# Side-chain edits in a minibinder against a Clostridium multicopper oxidase domain

The surface covered by the binder consisted of several strands and adjoining loops of a multicopper oxidase domain-containing protein from Clostridium. It mixed polar, charged and nonpolar side chains, and the 89-residue minibinder met it with its own strands and loops. All structures and outcomes were computed, so every statement about binding reflects a prediction and not a measurement.

Target sequence: MTKVTYNLTFKMPHFNFFTMNGKCYPSTDPLEVCYGDTVKVRFCNIQIHHHPIHLHGHQFKVVGADGFPIRKETQIYKNTILVASEETWAIEFIAKNPGIWPMHCHMPHHVTNNAAPGVGGMFTTVNYIDK

Starting binder sequence: PSLRERLREALRKVRDEGVPQQLKVPSKKDGSYLIVTMRRSVRQAGFAAVLVEYYDSKGKLKDNHMRKLPLEGDEAVDWIERLARKYLQ

The predicted pose of the binder on its target:
Amino acid sequence: MTKVTYNLTFKMPHFNFFTMNGKCYPSTDPLEVCYGDTVKVRFCNIQIHHHPIHLHGHQFKVVGADGFPIRKETQIYKNTILVASEETWAIEFIAKNPGIWPMHCHMPHHVTNNAAPGVGGMFTTVNYIDK
Amino acid sequence: PSLRERLREALRKVRDEGVPQQLKVPSKKDGSYLIVTMRRSVRQAGFAAVLVEYYDSKGKLKDNHMRKLPLEGDEAVDWIERLARKYLQ
């Protein structure tokens, strides 16, 4: 079993530009996974805004909050997690559904590039690269 | 100035002037580095929101940590120095 970890920092380097690691879609980096991977994603939100983060095609366990592990027997499954301002969260899912799957903030105005047409902002994908 | 002196001055500006601060802390051994971001918390009066990001020499984010720590005293400085020892040693 391979465990991979991705770190996403939510920051806004310029007014009205909502980013993952300082980048807006389509410049955000995809999360590249192999079938069977245990994929951990760590979120840190330094923005003043709250972000409900939705992952398509998978359910994930909530495994950490504010740097502390959550005991296994109390972990819950979700497809969306609220990462409030100044909070950190960790989630974990198993890569068992090949495809290209969005992961993005579910607030519509946070997935634009300064309200330009089309998808932007806090949007990335989970891309299966090995089967 | 030493890392501790830089961090204390940055924290003073956050506390006293309300100005967000960002510092780069380079490794002495390779091209890796930390980016430290501090601002007044919007959630907790008297606290800073402190973000520490660790980047490899190619600029890829390898780890991130965030805490709310008091604006007064040295707790934030101590925590950042601990992370610098962990990643940049």

In the starting model, the binder's second strand and the following loop gathered around target E86. Its third strand crossed target T9, K11 and I46, and its fourth ran past target N7, R42 and C44. Each mutant carried one binder edit and was compared with the running best, initially the starting design.

## The rim at target N7 and the surroundings of target E86

The first mutant, L61Y, replaced a loop leucine that rested against target N7. The edit probably left the binder holding the target about as tightly, according to the prediction, and was not kept. The tyrosine hydrogen-bonded to target T9 and lay against T9 and N21, but binder L51 and E53 lost contacts with T9. The gains and losses may have cancelled.

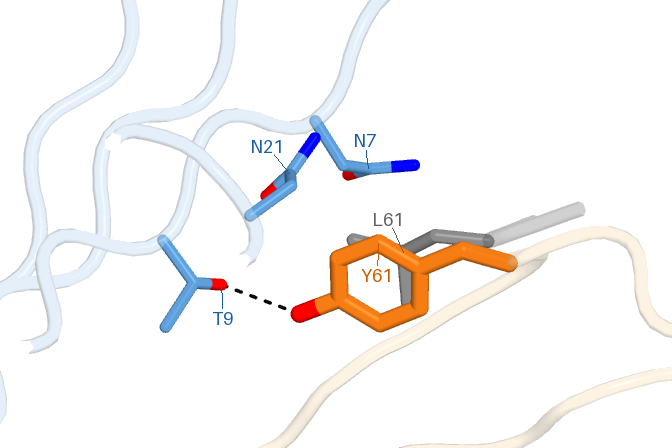
L61Y is shown near target N7, T9 and N21, with the old side chain in gray, the new one in orange and target residues in blue. Here and below, any dashes link polar atoms that lie close in one sampled model; the text follows the consensus of the predictions, so the two can differ.

A49V enlarged a third-strand alanine that touched target E86. It counted as a neutral edit for predicted binding and was set aside. Valine reached target I46 as well as E86, while binder K68 lost its hydrogen bond to the E86 backbone. There appeared to be room for a branched nonpolar group, but no net benefit.

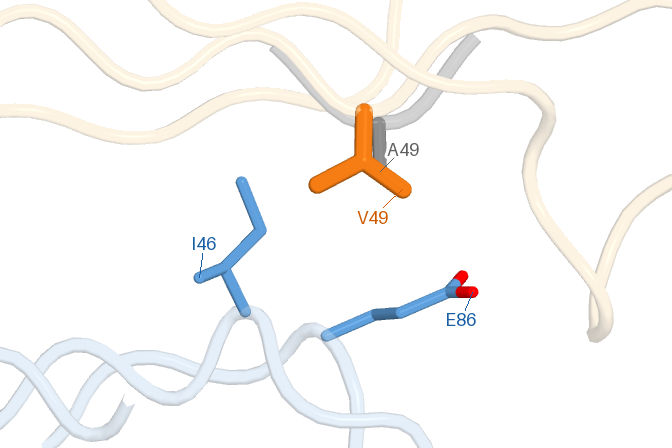
A49V is shown with target I46 and E86.

R8L changed an arginine in the binder's first helix that had no persistent contact with the target. Following the edit, modelled binding was essentially unaltered, and the running best stood. The leucine made no lasting contact either, as suited a position outside the interface.

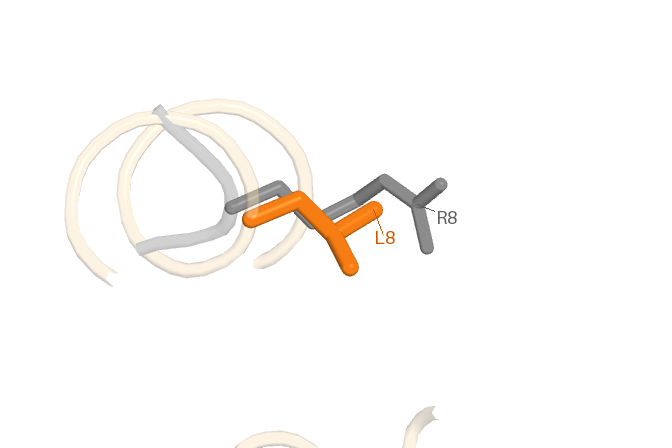
R8L is shown with no target residue close enough to be drawn.

R39F removed a second-strand arginine that lay along target E86, formed a salt bridge with it and hydrogen-bonded to the backbone of target I46. Swapped into the running best, it severely impaired predicted binding and was rejected. Phenylalanine retained only contact with I46, and binder E53 and N64 lost hydrogen bonds to target T9 and R42, respectively. Nonpolar contact was apparently a poor substitute for a group that both countered the glutamate's charge and donated a hydrogen bond.

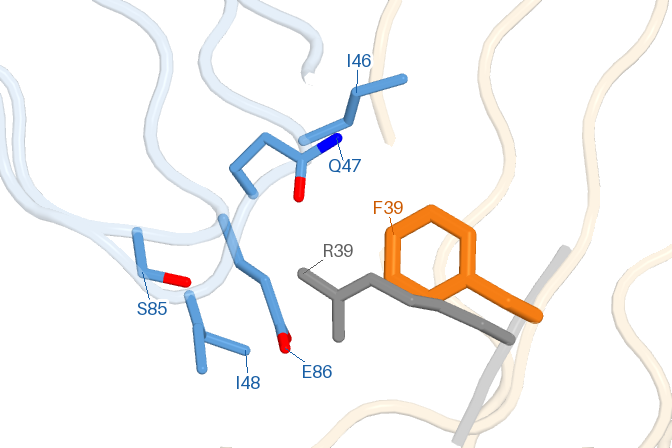
R39F is shown with target I46, Q47, I48, S85 and E86.

A49E put an acid in place of the alanine beside target E86. This mutant probably bound less tightly, by the prediction, and was dropped. Like valine, the glutamate touched target I46 and E86, but it brought its negative charge close to that of E86. Since valine had been tolerated, repulsion was a likelier cause than added size.

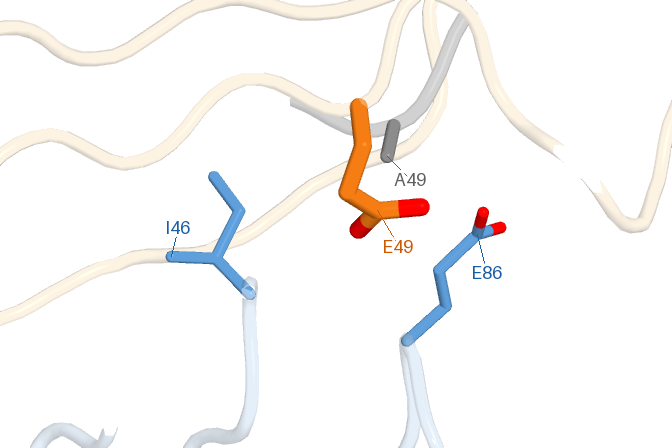
A49E is shown with target I46 and E86.

L61S shortened the loop leucine that leaned on target N7. It registered as an upgrade to computed binding and became the running best. Serine only grazed target N7 and N21. Elsewhere, binder T37 and A49 gained contact with target I46 and binder R39 hydrogen-bonded to target S85, although binder N64 lost its contact with N7 and its hydrogen bond to T9. The serine's own contacts did not explain the gain, which may have come from a small shift in how the binder sat.

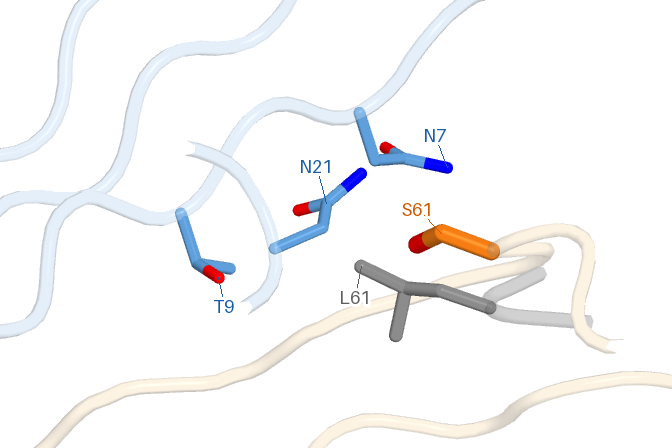
L61S is shown with target N7, T9 and N21.

## The edge at target T9 and K11

E53T replaced a third-strand glutamate that lay against target T9, hydrogen-bonded to it and formed a salt bridge with target K11. After this edit, predicted binding was reduced, so glutamate stayed. Threonine scarcely reached T9, and binder T37 and A49 lost contact with target I46. The shorter, uncharged side chain presumably could not serve both the threonine and the lysine of the target.

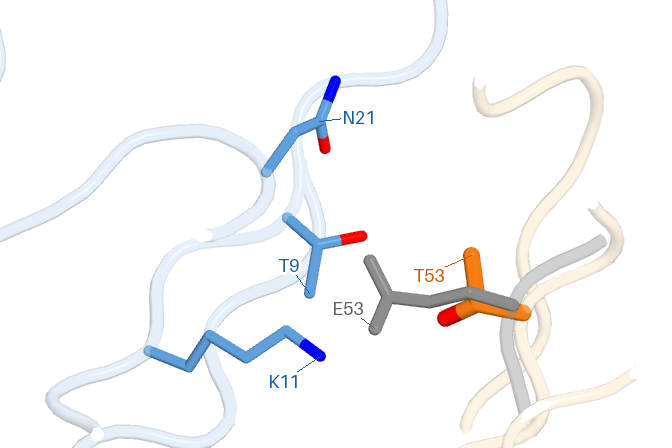
E53T is shown with target T9, K11 and N21.

E53W exchanged the same glutamate, the partner of target T9 and K11, for tryptophan. Introduced into the running best, it greatly weakened modelled binding and was discarded. The mutant could not be placed reliably on the target, so no new contacts could be assigned. Both replacements removed the charge facing K11, and the bulky ring may also have crowded the interface.

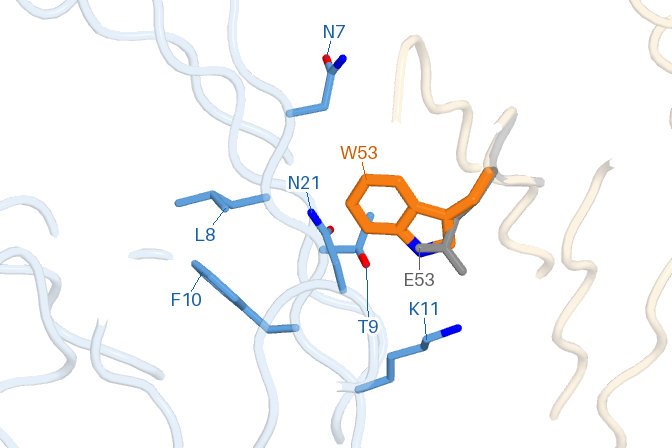
E53W, laid onto the earlier design's pose, is shown with target N7, L8, T9, F10, K11 and N21.

## The strand surface around target C44

N64F altered a fourth-strand asparagine that touched target T9 and made a backbone hydrogen bond to target R42. The prediction indicated that this binder probably held the target far more tightly, and it became the running best, now carrying L61S/N64F. The ring spread across target N7, T9, R42, F43, C44 and T88 while the backbone bond survived. Binder S61 also gained hydrogen bonds to N7. A broad, flat, nonpolar side chain seemed to cover strand surface that asparagine had left largely unused.

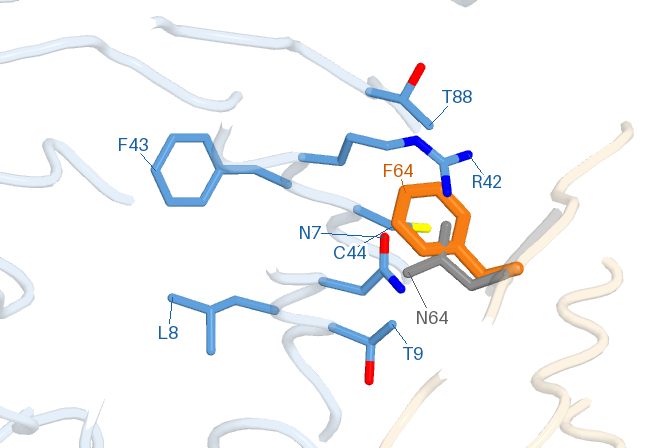
N64F is shown with target N7, L8, T9, R42, F43, C44 and T88.

F64V reduced that ring, which spanned the patch from target N7 to T88, to a small branched group. It amounted to a downgrade in predicted binding and was not retained. Valine touched only target N7 and C44, and the backbone hydrogen bond to R42 was lost, as was the one from binder S61 to N7. Nonpolar character without the ring's reach appeared insufficient.

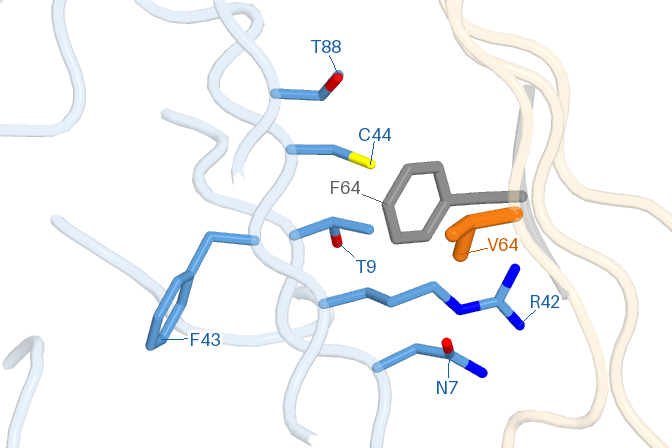
F64V is shown with target N7, T9, R42, F43, C44 and T88.

F64D substituted a short acid for the same phenylalanine over target C44 and its neighbours. With this edit, computed binding was sharply reduced, and phenylalanine again stayed. Aspartate contacted C44 alone and formed no salt bridge with nearby target R42. It probably combined poor coverage with the cost of partly burying an unpaired charge.

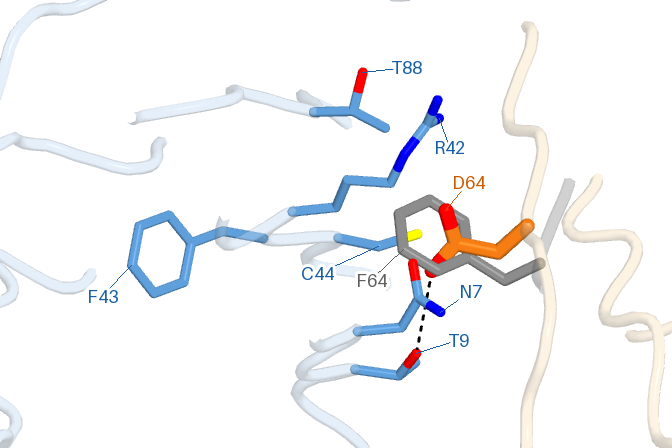
F64D is shown with target N7, T9, R42, F43, C44 and T88.

## The margins and the binder's third strand

R40K changed a second-strand arginine that only brushed target E86. Placed in the running best, it did not appreciably alter predicted binding and was not adopted. Lysine had no consistent target contact. Unlike neighbouring R39, this residue seemed to contribute little directly, although the edit preserved the positive charge and so did not test it.

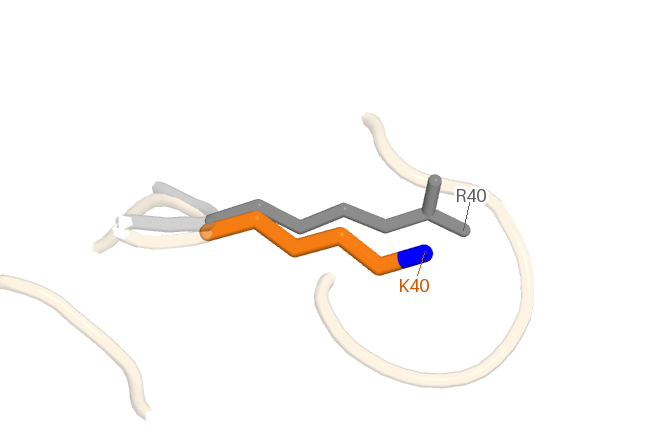
R40K is shown with no target residue near enough to be drawn.

S61I replaced the loop serine, which by then hydrogen-bonded to target N7 through both backbone and side chain. The modelled mutant probably bound about as tightly, and serine was retained. Isoleucine gave up those bonds and rested against target N7 and N21, perhaps an even trade. Small size was therefore not a strict requirement here.

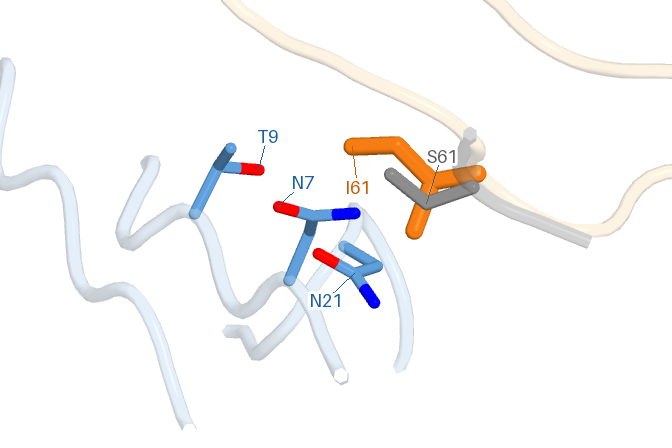
S61I is shown with target N7, T9 and N21.

L51E introduced a charge at a third-strand leucine nestled among target T9, K11, C44 and I46. It represented a large downgrade to predicted binding and was rejected. No dependable bound arrangement emerged, leaving the new contacts unknown. A carboxylate was probably costly to bury against C44 and I46, even with K11 nearby.

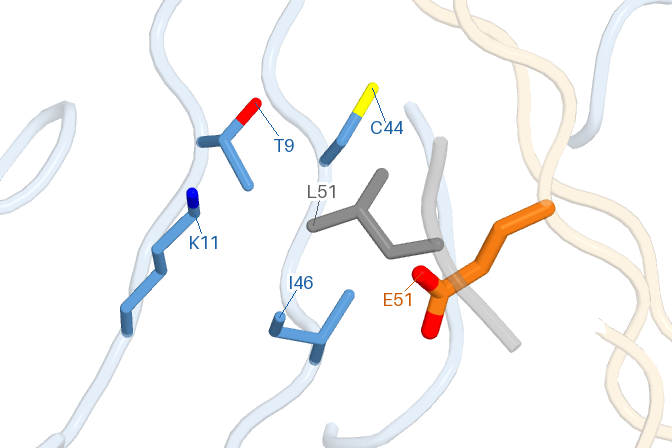
L51E is shown with target T9, K11, C44 and I46.

Y55H changed a third-strand tyrosine that lay only lightly against target T9, K11 and N21. Following the edit, modelled binding was reduced, and tyrosine was kept. Histidine made no stable target contact, binder L51 and E53 no longer pressed against K11, and binder S61 lost a hydrogen bond to target N7. The tyrosine may have mattered mainly by supporting its neighbours.

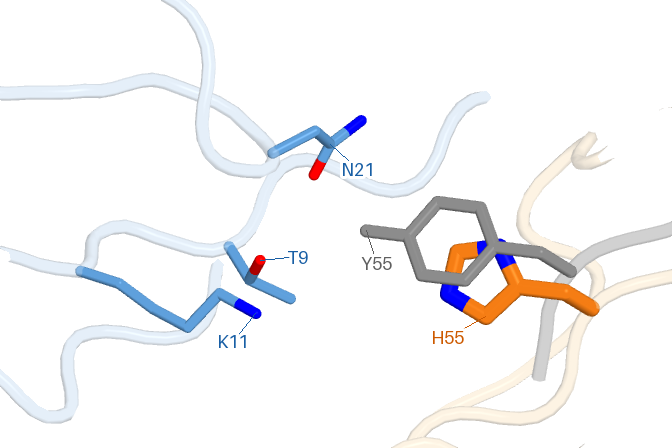
Y55H is shown with target T9, K11 and N21.

Q22A truncated a first-strand glutamine that hydrogen-bonded to target K11. In the running best, the change made little difference to computed binding and was not carried forward. Alanine had no lasting contact with the target. The lost bond was apparently dispensable, perhaps because binder E53 still paired with K11.

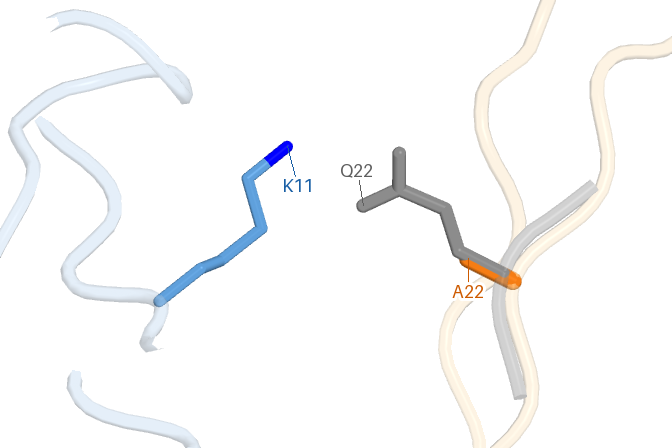
Q22A is shown with target K11.

## The binder's fourth strand and the loop before it

F64Y added a hydroxyl to the ring covering target N7, T9, R42, F43, C44 and T88. This binder probably held the target less tightly in the prediction, so the edit was dropped. Tyrosine kept most of the coverage and hydrogen-bonded to the backbone of target F43, but it lost its close packing against F43 and the backbone bond to R42. Accommodating the hydroxyl may have displaced the residue, at a cost the new bond did not repay.

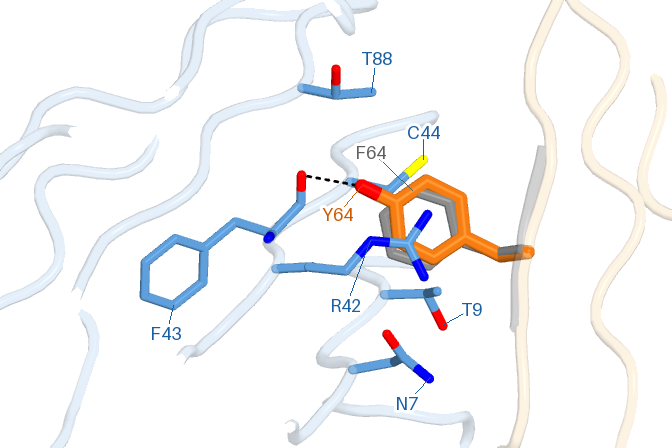
F64Y is shown with target N7, T9, R42, F43, C44 and T88.

S61H put an imidazole in place of the serine hydrogen-bonded to target N7. It ranked as a downgrade to predicted binding and was not kept. Histidine lay against target N7 and N21 without those bonds, and binder Y55 gained a hydrogen bond to the N21 backbone. Isoleucine had made similar contacts with no penalty, so the contacts did not account for the difference.

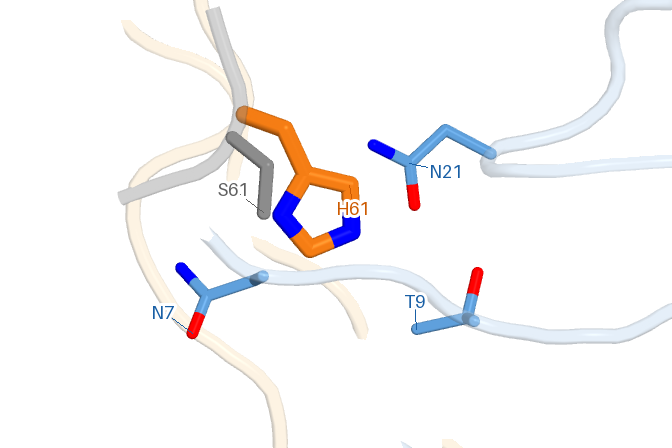
S61H is shown with target N7, T9 and N21.

## The complete interface

The best design overall was L61S/N64F. Its predicted binding was far better than that of the starting design, and its interface was modelled with confidence.

Final binder sequence: PSLRERLREALRKVRDEGVPQQLKVPSKKDGSYLIVTMRRSVRQAGFAAVLVEYYDSKGKSKDFHMRKLPLEGDEAVDWIERLARKYLQ

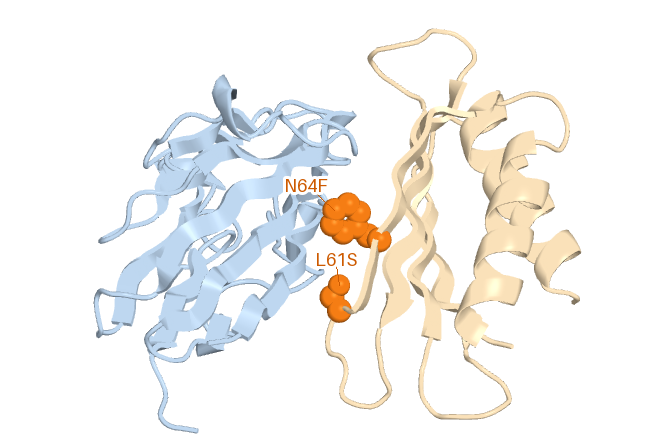
The whole final complex is shown with the target in pale blue, the binder in pale orange and the side chains that differ from the start as orange spheres.

The predictions favored a nonpolar centre flanked by complementary charges. At binder position 64, phenylalanine suited the strand surface around target C44 better than asparagine, valine, aspartate or tyrosine. Beside it, the leucine at position 51 covered target C44 and I46, and an acid there was strongly disfavored. Binder M66 also lay over these residues but was never varied.

Around target E86, the models favored arginine over phenylalanine at position 39 and a small uncharged residue, alanine or valine, at position 49. Binder S41, V42, R43 and K68 supplied further, untested contacts to this region, and binder D63 paired with target R42. At the edge formed by target T9 and K11, glutamate was preferred at position 53 and tyrosine at position 55. Position 61 did better with serine than with the original leucine and later accepted isoleucine, but not histidine, while the edits at positions 8, 22 and 40 mattered little.

The changes to avoid, on these predictions, were acids in the nonpolar centre or beside target E86, loss of the salt bridges made by binder R39 and E53, and a smaller or more polar side chain in place of binder F64.